User: The target is bacterial ferrous iron transport protein A, with this sequence: MTLDDLRTGEKGRVVRLEATGPFKKRLLEMGFVAGAEVEVIRYAPLKDPVEFRVKGYHVSLRHEEAARIVVEPA

The starting antibody Fv, numbered sequentially along each chain, is: VH: QVQLQQSGAELARPGASVKLSCKATGYNVTDYFMQWVKQRPGQGMEWIGAISPSSGYTRYTQKFKGKATLTADKSSSTAFMQLRSLASEDSAVYYCAREYKYTGSGTIDYWGQGTTLTVSS VL: QAVVTQESALTTSPGETVTLTCRSSTGAVTTSHHVNWVQEKPDHLFTGLIGGTSNRFPGVPARFSGSLIGDKAALTITGAQTEDEAIYFCALGLSFTTVFGGGTKLTVL

In silico complex, binder last:
């Protein structure tokens, strides 16, 4: 399961990142670390981006980016 | 133009397995979840589960874990549901229905015509 | 475990406004429940009407509207038509699953 499989209001707990290089570093800096709880806040009207809550603040990702964050139901 | 074409009626004996199909046309299946629903006369509608054809991720109602297995083949735009260890309570009409992924709000707009399963001794 | 409850039957007349409701045993219905409304007509003909609580699907007549009223979801038909005689189901997203209500039989006389 990835963050891209979640509906608005659903929560996931990060298991791992399916990402490498600068992209992986950016996701880690945003707080998408193993064990972090992430909530889907809202989808944009035009497909991208999706707004998430992680570590108490809001972060936006594109669907293709969210699909690289493996989660388990929280 | 959107169409969900389900496989034909099934007759099965208790203890057997059956695999139902739902072929999607007129849209990109990777943009949607495929839902599966059971309807028995007088029993209303039971949600079985959903599959994401793009990731292979599945969700199930607890009752159907171990009973139903959802799979999808993106190349043929077809979703499948296997029901195992059939019993008389599995006799029902089974529907597929699509949900658009990119609203995040559960928009289920098109339904298949249903497949009737009869389990008889 | 959640139970989703709808009126079993309602009767209305052509031109009248009727409201169908949908409640959850787990508490107030919110936008996070992703309410869907589905119409069933004879011979198992299912048509999606409303998704995401209030979003009418393309081709659905404007007389159908979805909302939250108090702790419930609602489907309102403003100016009911004889062809609106059908069974109406709501569905709620709950705990990574979906739960259907028992359905409301709407009779239009």

Advisor: All structures and binding outcomes here come from computation, and none has been measured.

User: What does heavy-chain P53F/K101R do?

Advisor: Predicted affinity is higher, and this mutant becomes the working design. In CDR-H3, Lys101 forms a salt bridge with the target's Asp4. Arginine keeps it, adds a bridge to Asp5 and hydrogen-bonds to the Asp4 backbone. Position 53 in CDR-H2 has no stable target contact as proline or phenylalanine. This mutant alone cannot show which swap matters.

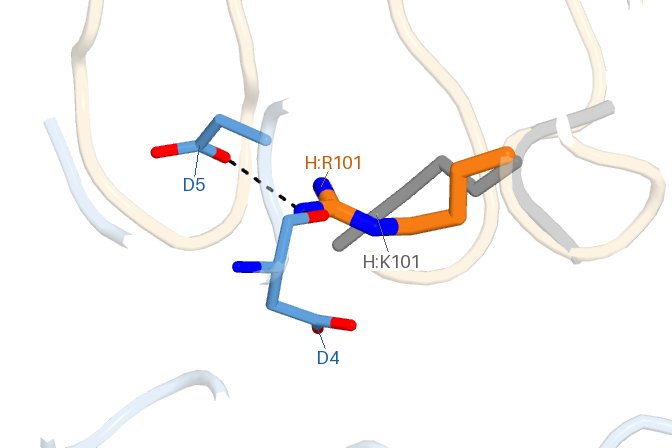
Heavy-chain K101R, with the old side chain in gray, the new one in orange and the target's Asp4 and Asp5 in blue. In every panel, a dashed line is a polar contact in that particular model; only those that persist from model to model count as bonds in the text.

User: How about heavy-chain Y57V with light-chain F96G?

Advisor: The pair is predicted to be harmful. Tyr57 in CDR-H2 rests against the target's Met1 and Asp5, whereas valine only grazes Asp5. Phe96 in CDR-L3 covers the target's Leu6, Glu10 and Pro73, while glycine offers just a backbone hydrogen bond to Glu10. The pose shifts, and heavy-chain Phe33 and Arg101 also lose contacts. Removing both rings probably leaves too little packing.

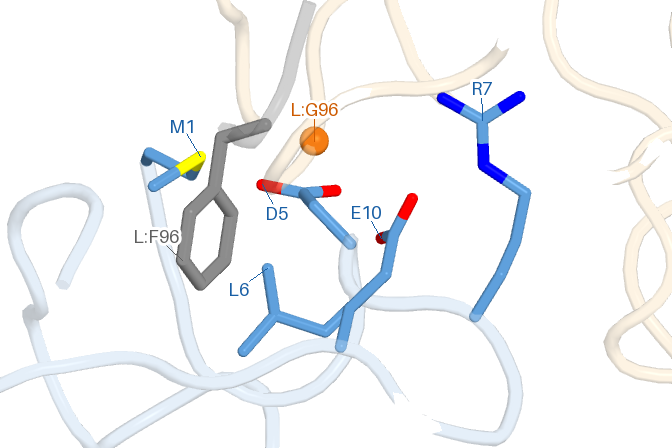
Light-chain F96G with target Met1, Asp5, Leu6, Arg7 and Glu10, the old binder overlaid on the new pose.

User: And heavy-chain Y102K with light-chain F96Y?

Advisor: Predicted affinity is lower. Lys102 stays against the target's Lys47 and His63, like the tyrosine, and adds a salt bridge to Asp4. Tyr96 keeps the ring's packing and hydrogen-bonds to the target backbone at Lys11 and Ala74. However, heavy-chain Arg101 loses its bridge to Asp4, and heavy-chain Glu99 its bridge to the target's Arg7. Those losses may outweigh the new bonds.

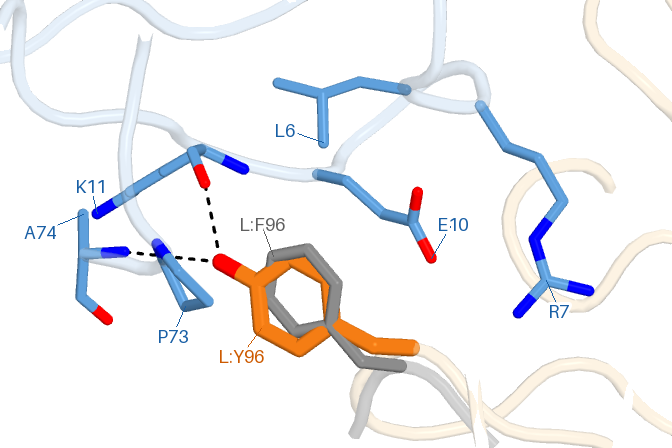
Light-chain F96Y with target Leu6, Glu10, Lys11, Pro73 and Ala74.

User: What if heavy-chain R101K restores the lysine?

Advisor: Predicted affinity is about the same, and the working design keeps arginine. Lysine still pairs with the target's Asp4, though it gives up the Asp5 bridge and the backbone hydrogen bond. Either positive side chain seems adequate. This hints that Phe53 contributes to the earlier gain, although its contacts do not show how.

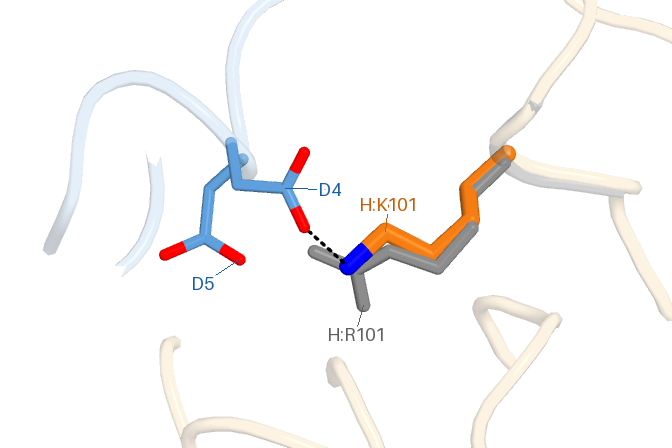
Heavy-chain R101K beside target Asp4 and Asp5.

User: Suppose heavy-chain R101K comes with light-chain H34W?

Advisor: That combination is predicted to be harmful. Lys101 behaves as before and is neutral alone, so suspicion falls on the tryptophan. His34 in CDR-L1 lies against the target's Arg7 and Thr8. Trp34 keeps the hydrogen bond to the Thr8 backbone but leans on Arg7 and Glu10 instead, so the larger ring may fit less well.

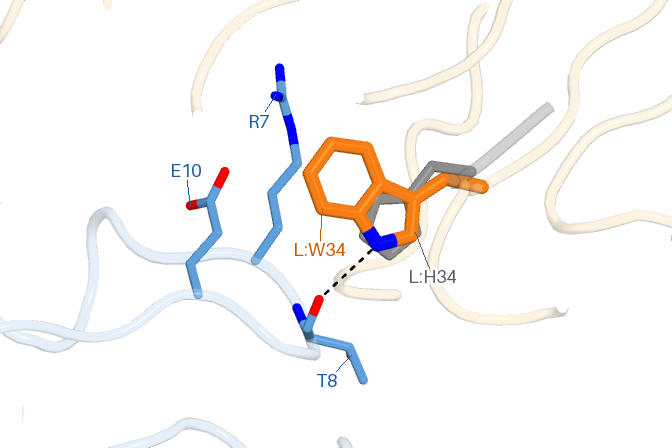
Light-chain H34W with target Arg7, Thr8 and Glu10.

User: What happens with heavy-chain R101L?

Advisor: Predicted affinity is much lower. Leucine loses the salt bridges to the target's Asp4 and Asp5, along with the backbone hydrogen bond, and merely brushes Tyr43. Since lysine is tolerated, positive charge facing this acidic patch appears to be what counts.

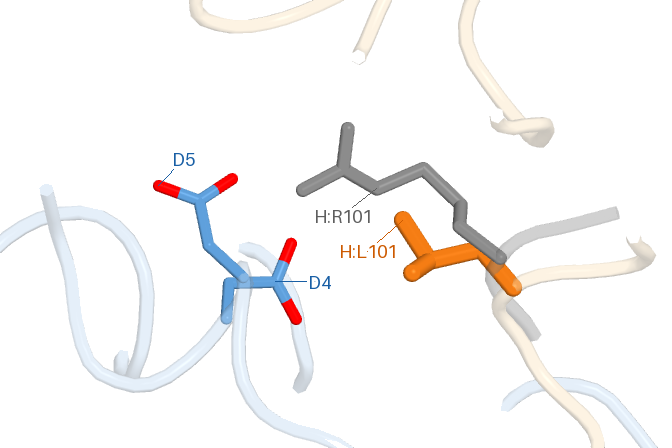
Heavy-chain R101L beside target Asp4 and Asp5.

User: What about heavy-chain Y102Q/G104T?

Advisor: These swaps lower predicted affinity. Gln102 touches the target's His63 and bonds to it through its own backbone, but leaves Lys47. Gly104 in CDR-H3 uses its backbone to hydrogen-bond with the target's Thr8, while threonine has no lasting contact. New contacts with the target's Arg7, from heavy-chain Ser105 and light-chain Thr98, apparently do not compensate. Either swap could be responsible.

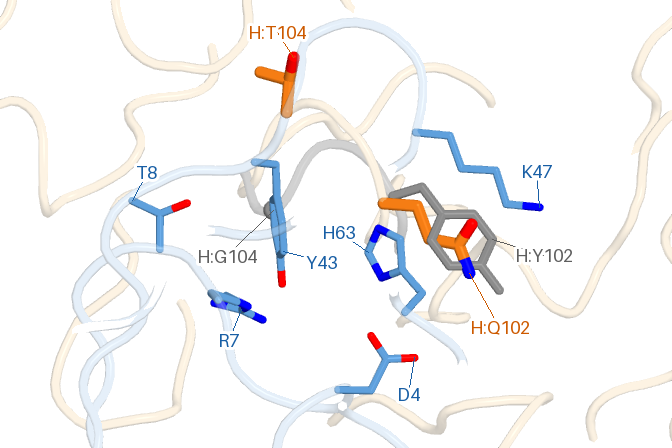
Heavy-chain Y102Q/G104T with target Arg7, Thr8, Lys47 and His63.

User: And heavy-chain G104E by itself?

Advisor: It is predicted to be harmful. Glutamate retains a backbone hydrogen bond to the target's Thr8, but the direct backbone-to-backbone link disappears, and the charge finds no partner. Having no side chain, glycine probably lets the loop approach Thr8 more closely.

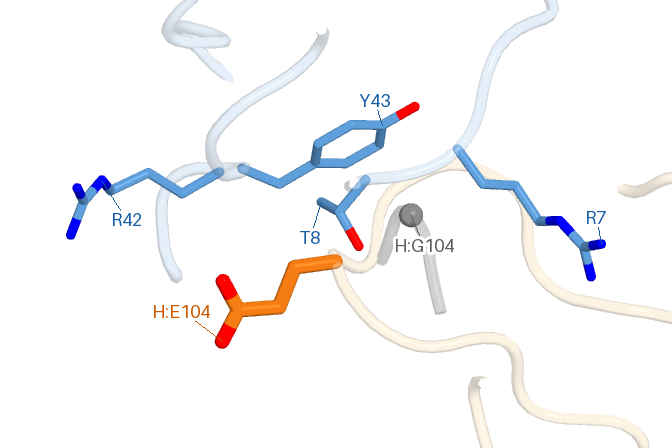
Heavy-chain G104E with target Arg7, Thr8, Arg42 and Tyr43.

User: How does heavy-chain Y102F fare?

Advisor: The swap is predicted to be harmless but brings no gain, so tyrosine stays. Phenylalanine lies against the target's Lys47 and His63 in the same way, suggesting that the hydroxyl is dispensable. Heavy-chain Arg101 loses its bridge to the target's Asp5 at no evident cost.

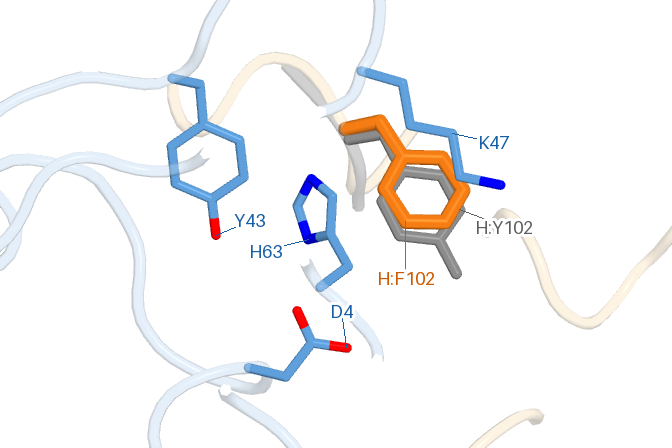
Heavy-chain Y102F with target Asp4, Tyr43, Lys47 and His63.

User: What does heavy-chain Y57M do?

Advisor: It is predicted to be helpful, and Met57 joins the working design. Methionine contacts the target's Met1 and Asp5, just as tyrosine does. A flexible nonpolar chain may settle against them more comfortably, but the unchanged partners do not explain the gain.

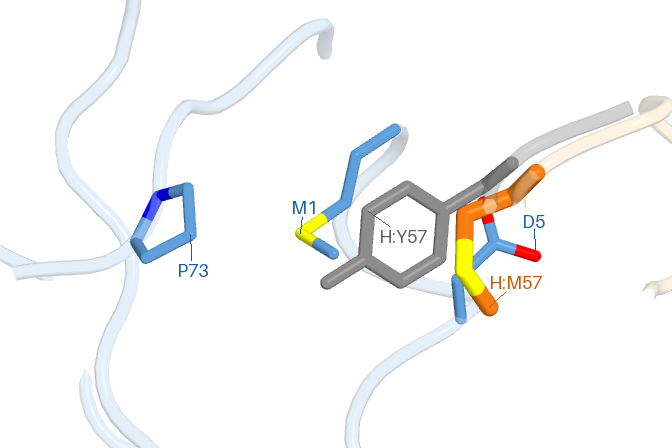
Heavy-chain Y57M with target Met1, Asp5 and Pro73.

User: Then heavy-chain S52G/M57V?

Advisor: Predicted affinity is essentially unchanged, so neither swap is kept. Ser52 only skims the target's Asp5, and glycine loses little. Val57 here maintains contact with the target's Met1 and Asp5. That makes F96G the likelier culprit in the earlier mutant containing Val57, though the backgrounds differ.

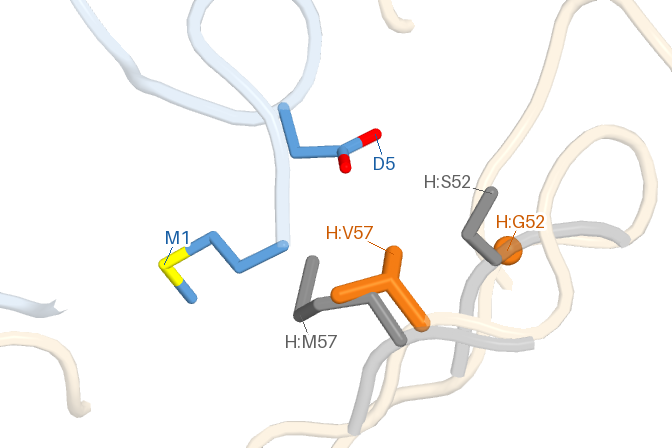
Heavy-chain S52G/M57V near target Met1 and Asp5.

User: What about heavy-chain M57R with light-chain H34Q?

Advisor: Predicted affinity is far lower. Arg57 lies along the target's Met1 and Thr2 and forms a salt bridge with Asp5, but heavy-chain Ser55 loses its hydrogen bond to that aspartate. Gln34 keeps the bond to the target's Thr8 backbone and adds one to Arg7, while losing the packing against Thr8. Arginine may displace a useful partner of Asp5, but the contacts do not account for so large a drop, and neither swap is isolated.

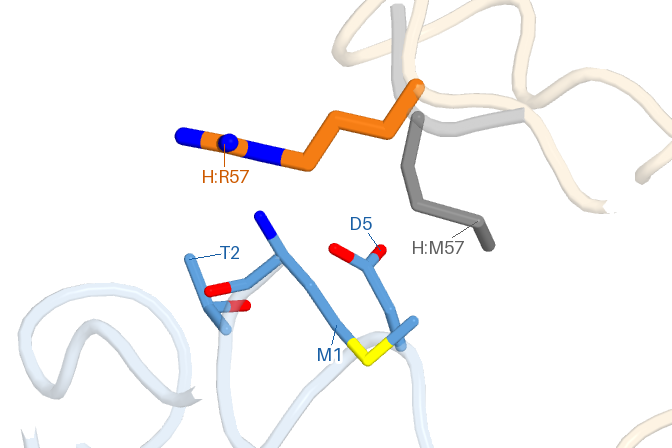
Heavy-chain M57R with target Met1, Thr2 and Asp5.

User: How does heavy-chain G104L turn out?

Advisor: Leucine is predicted to be harmful. It loses glycine's hydrogen bonds to the target's Thr8 and makes no stable contact itself. Heavy-chain Tyr102, Thr103 and Ser105 pick up contacts with the target's Tyr43, Pro45 and Thr8, respectively, suggesting that the loop rearranges into a less favorable fit.

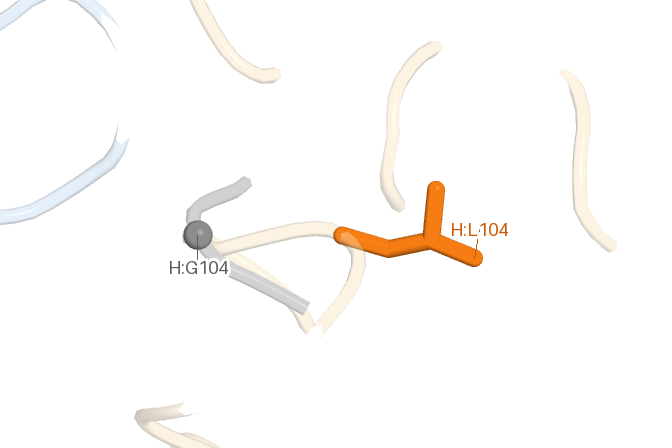
Heavy-chain G104L, the old binder overlaid on the new pose, with no target residue near enough to draw.

User: And heavy-chain F33W/Y102W?

Advisor: Predicted affinity holds level, and the working design stands. In CDR-H1, Phe33 by now only grazes the target's Asp5, whereas tryptophan rests against Asp5 and Arg7. Trp102 keeps the contacts with the target's Lys47 and His63, and heavy-chain Arg101 loses its Asp5 bridge. The larger rings seem to fit without adding anything overall.

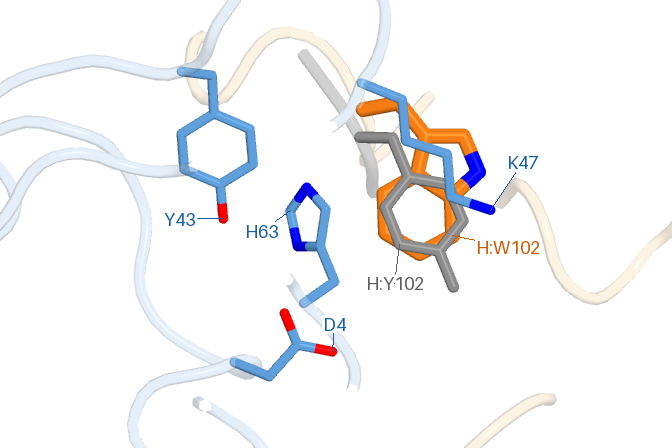
Heavy-chain Y102W with target Asp4, Tyr43, Lys47 and His63.

User: What comes of heavy-chain R101K with light-chain G93P?

Advisor: The pair is predicted to be neutral and is not carried forward. Lys101 again holds the target's Asp4. Pro93 in CDR-L3 brushes the target's Arg7, where glycine has no stable contact. Light-chain His34 lets go of the target's Arg7 and Thr8, while light-chain Phe96 gains contacts with Met1 and Glu10, and Thr97 with Arg7. These changes may cancel out.

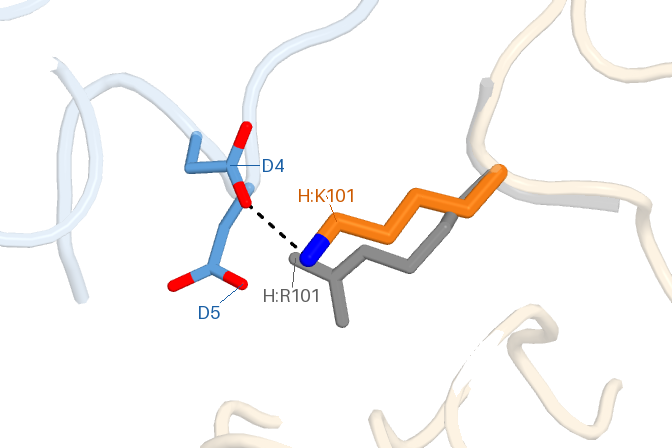
Heavy-chain R101K next to target Asp4 and Asp5.

User: What about heavy-chain F33R with light-chain H33N?

Advisor: Predicted affinity is higher, and both swaps enter the working design. The contacts do not explain why. Heavy-chain Arg33 trades a faint touch on the target's Asp5 for a place near Arg7, a like charge. Light-chain position 33 has no stable contact before or after, and heavy-chain Arg101 retains only its salt bridge to the target's Asp4. Extra positive charge near the aspartates might help, but neither swap can be credited alone.

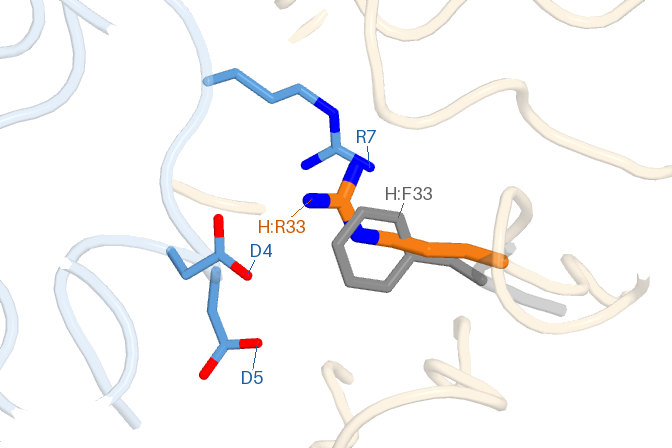
Heavy-chain F33R with target Asp4, Asp5 and Arg7.

User: What does heavy-chain G104R do?

Advisor: It lowers predicted affinity. The hydrogen bonds to the target's Thr8 vanish, and arginine finds no lasting partner, while heavy-chain Thr103 bonds to the target backbone at Ala44 and Pro45. Acidic, nonpolar and basic replacements all fare worse, which points to a need for glycine's small size or backbone freedom.

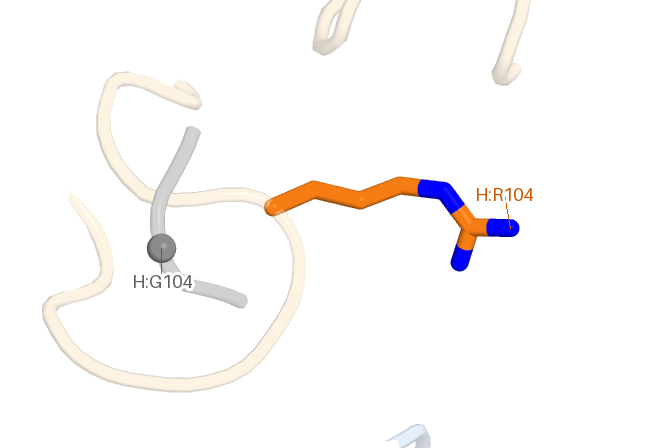
Heavy-chain G104R, the old binder overlaid on the new pose, with no target residue within drawing range.

User: And light-chain T31N/H34A?

Advisor: Predicted affinity is about the same, so the working design is unchanged. Position 31 has no stable target contact either way. Ala34 gives up all of histidine's contacts with the target's Arg7 and Thr8, so these seem dispensable, unless Asn31 compensates indirectly.

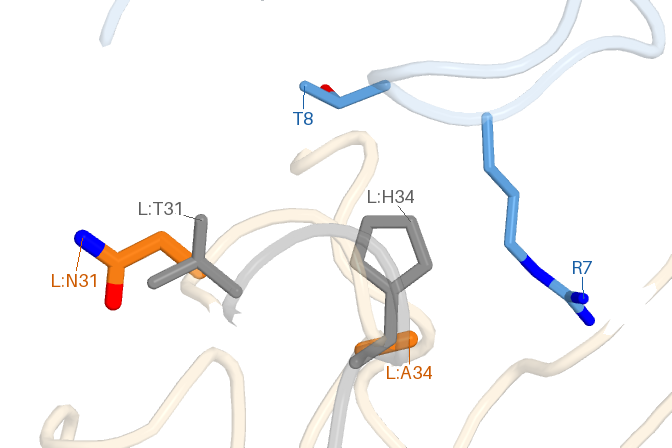
Light-chain T31N/H34A near target Arg7 and Thr8.

User: Which design is best overall?

Advisor: It carries heavy-chain F33R/P53F/Y57M/K101R and light-chain H33N. Its predicted affinity is far higher than that of the start, and its interface is modelled with confidence. Its sequence is: VH: QVQLQQSGAELARPGASVKLSCKATGYNVTDYRMQWVKQRPGQGMEWIGAISFSSGMTRYTQKFKGKATLTADKSSSTAFMQLRSLASEDSAVYYCAREYRYTGSGTIDYWGQGTTLTVSS VL: QAVVTQESALTTSPGETVTLTCRSSTGAVTTSNHVNWVQEKPDHLFTGLIGGTSNRFPGVPARFSGSLIGDKAALTITGAQTEDEAIYFCALGLSFTTVFGGGTKLTVL

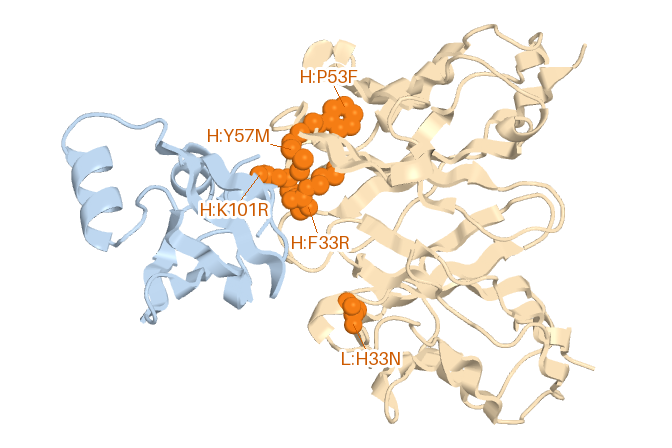
The whole final complex, with the target in pale blue, the binder in pale orange and side chains that differ from the start as orange spheres.

User: What does this target want from a binder?

Advisor: The predictions favor arginine or lysine at heavy-chain 101, facing the target's Asp4, and glycine at heavy-chain 104, bonding to Thr8 through its backbone. They favor methionine over tyrosine at heavy-chain 57, against the target's Met1 and Asp5, with valine apparently tolerated. Aromatic rings suit heavy-chain 102, against the target's Lys47 and His63, and phenylalanine suits light-chain 96, against Glu10 and Pro73.

The best design also keeps heavy-chain Ser55 bonded to the target's Asp5, and heavy-chain Arg59 and Glu99 paired with the target's Glu10 and Arg7, respectively, though none is varied here. Heavy-chain Phe53 and Arg33 and light-chain Asn33 come with predicted gains, but their individual roles are uncertain.

The predictions most clearly disfavor losing the positive charge at heavy-chain 101 or adding a side chain at heavy-chain 104. Less certainly, they argue against tryptophan at light-chain 34, glycine at light-chain 96, and new charges that displace existing partners of the target's Asp4 or Asp5.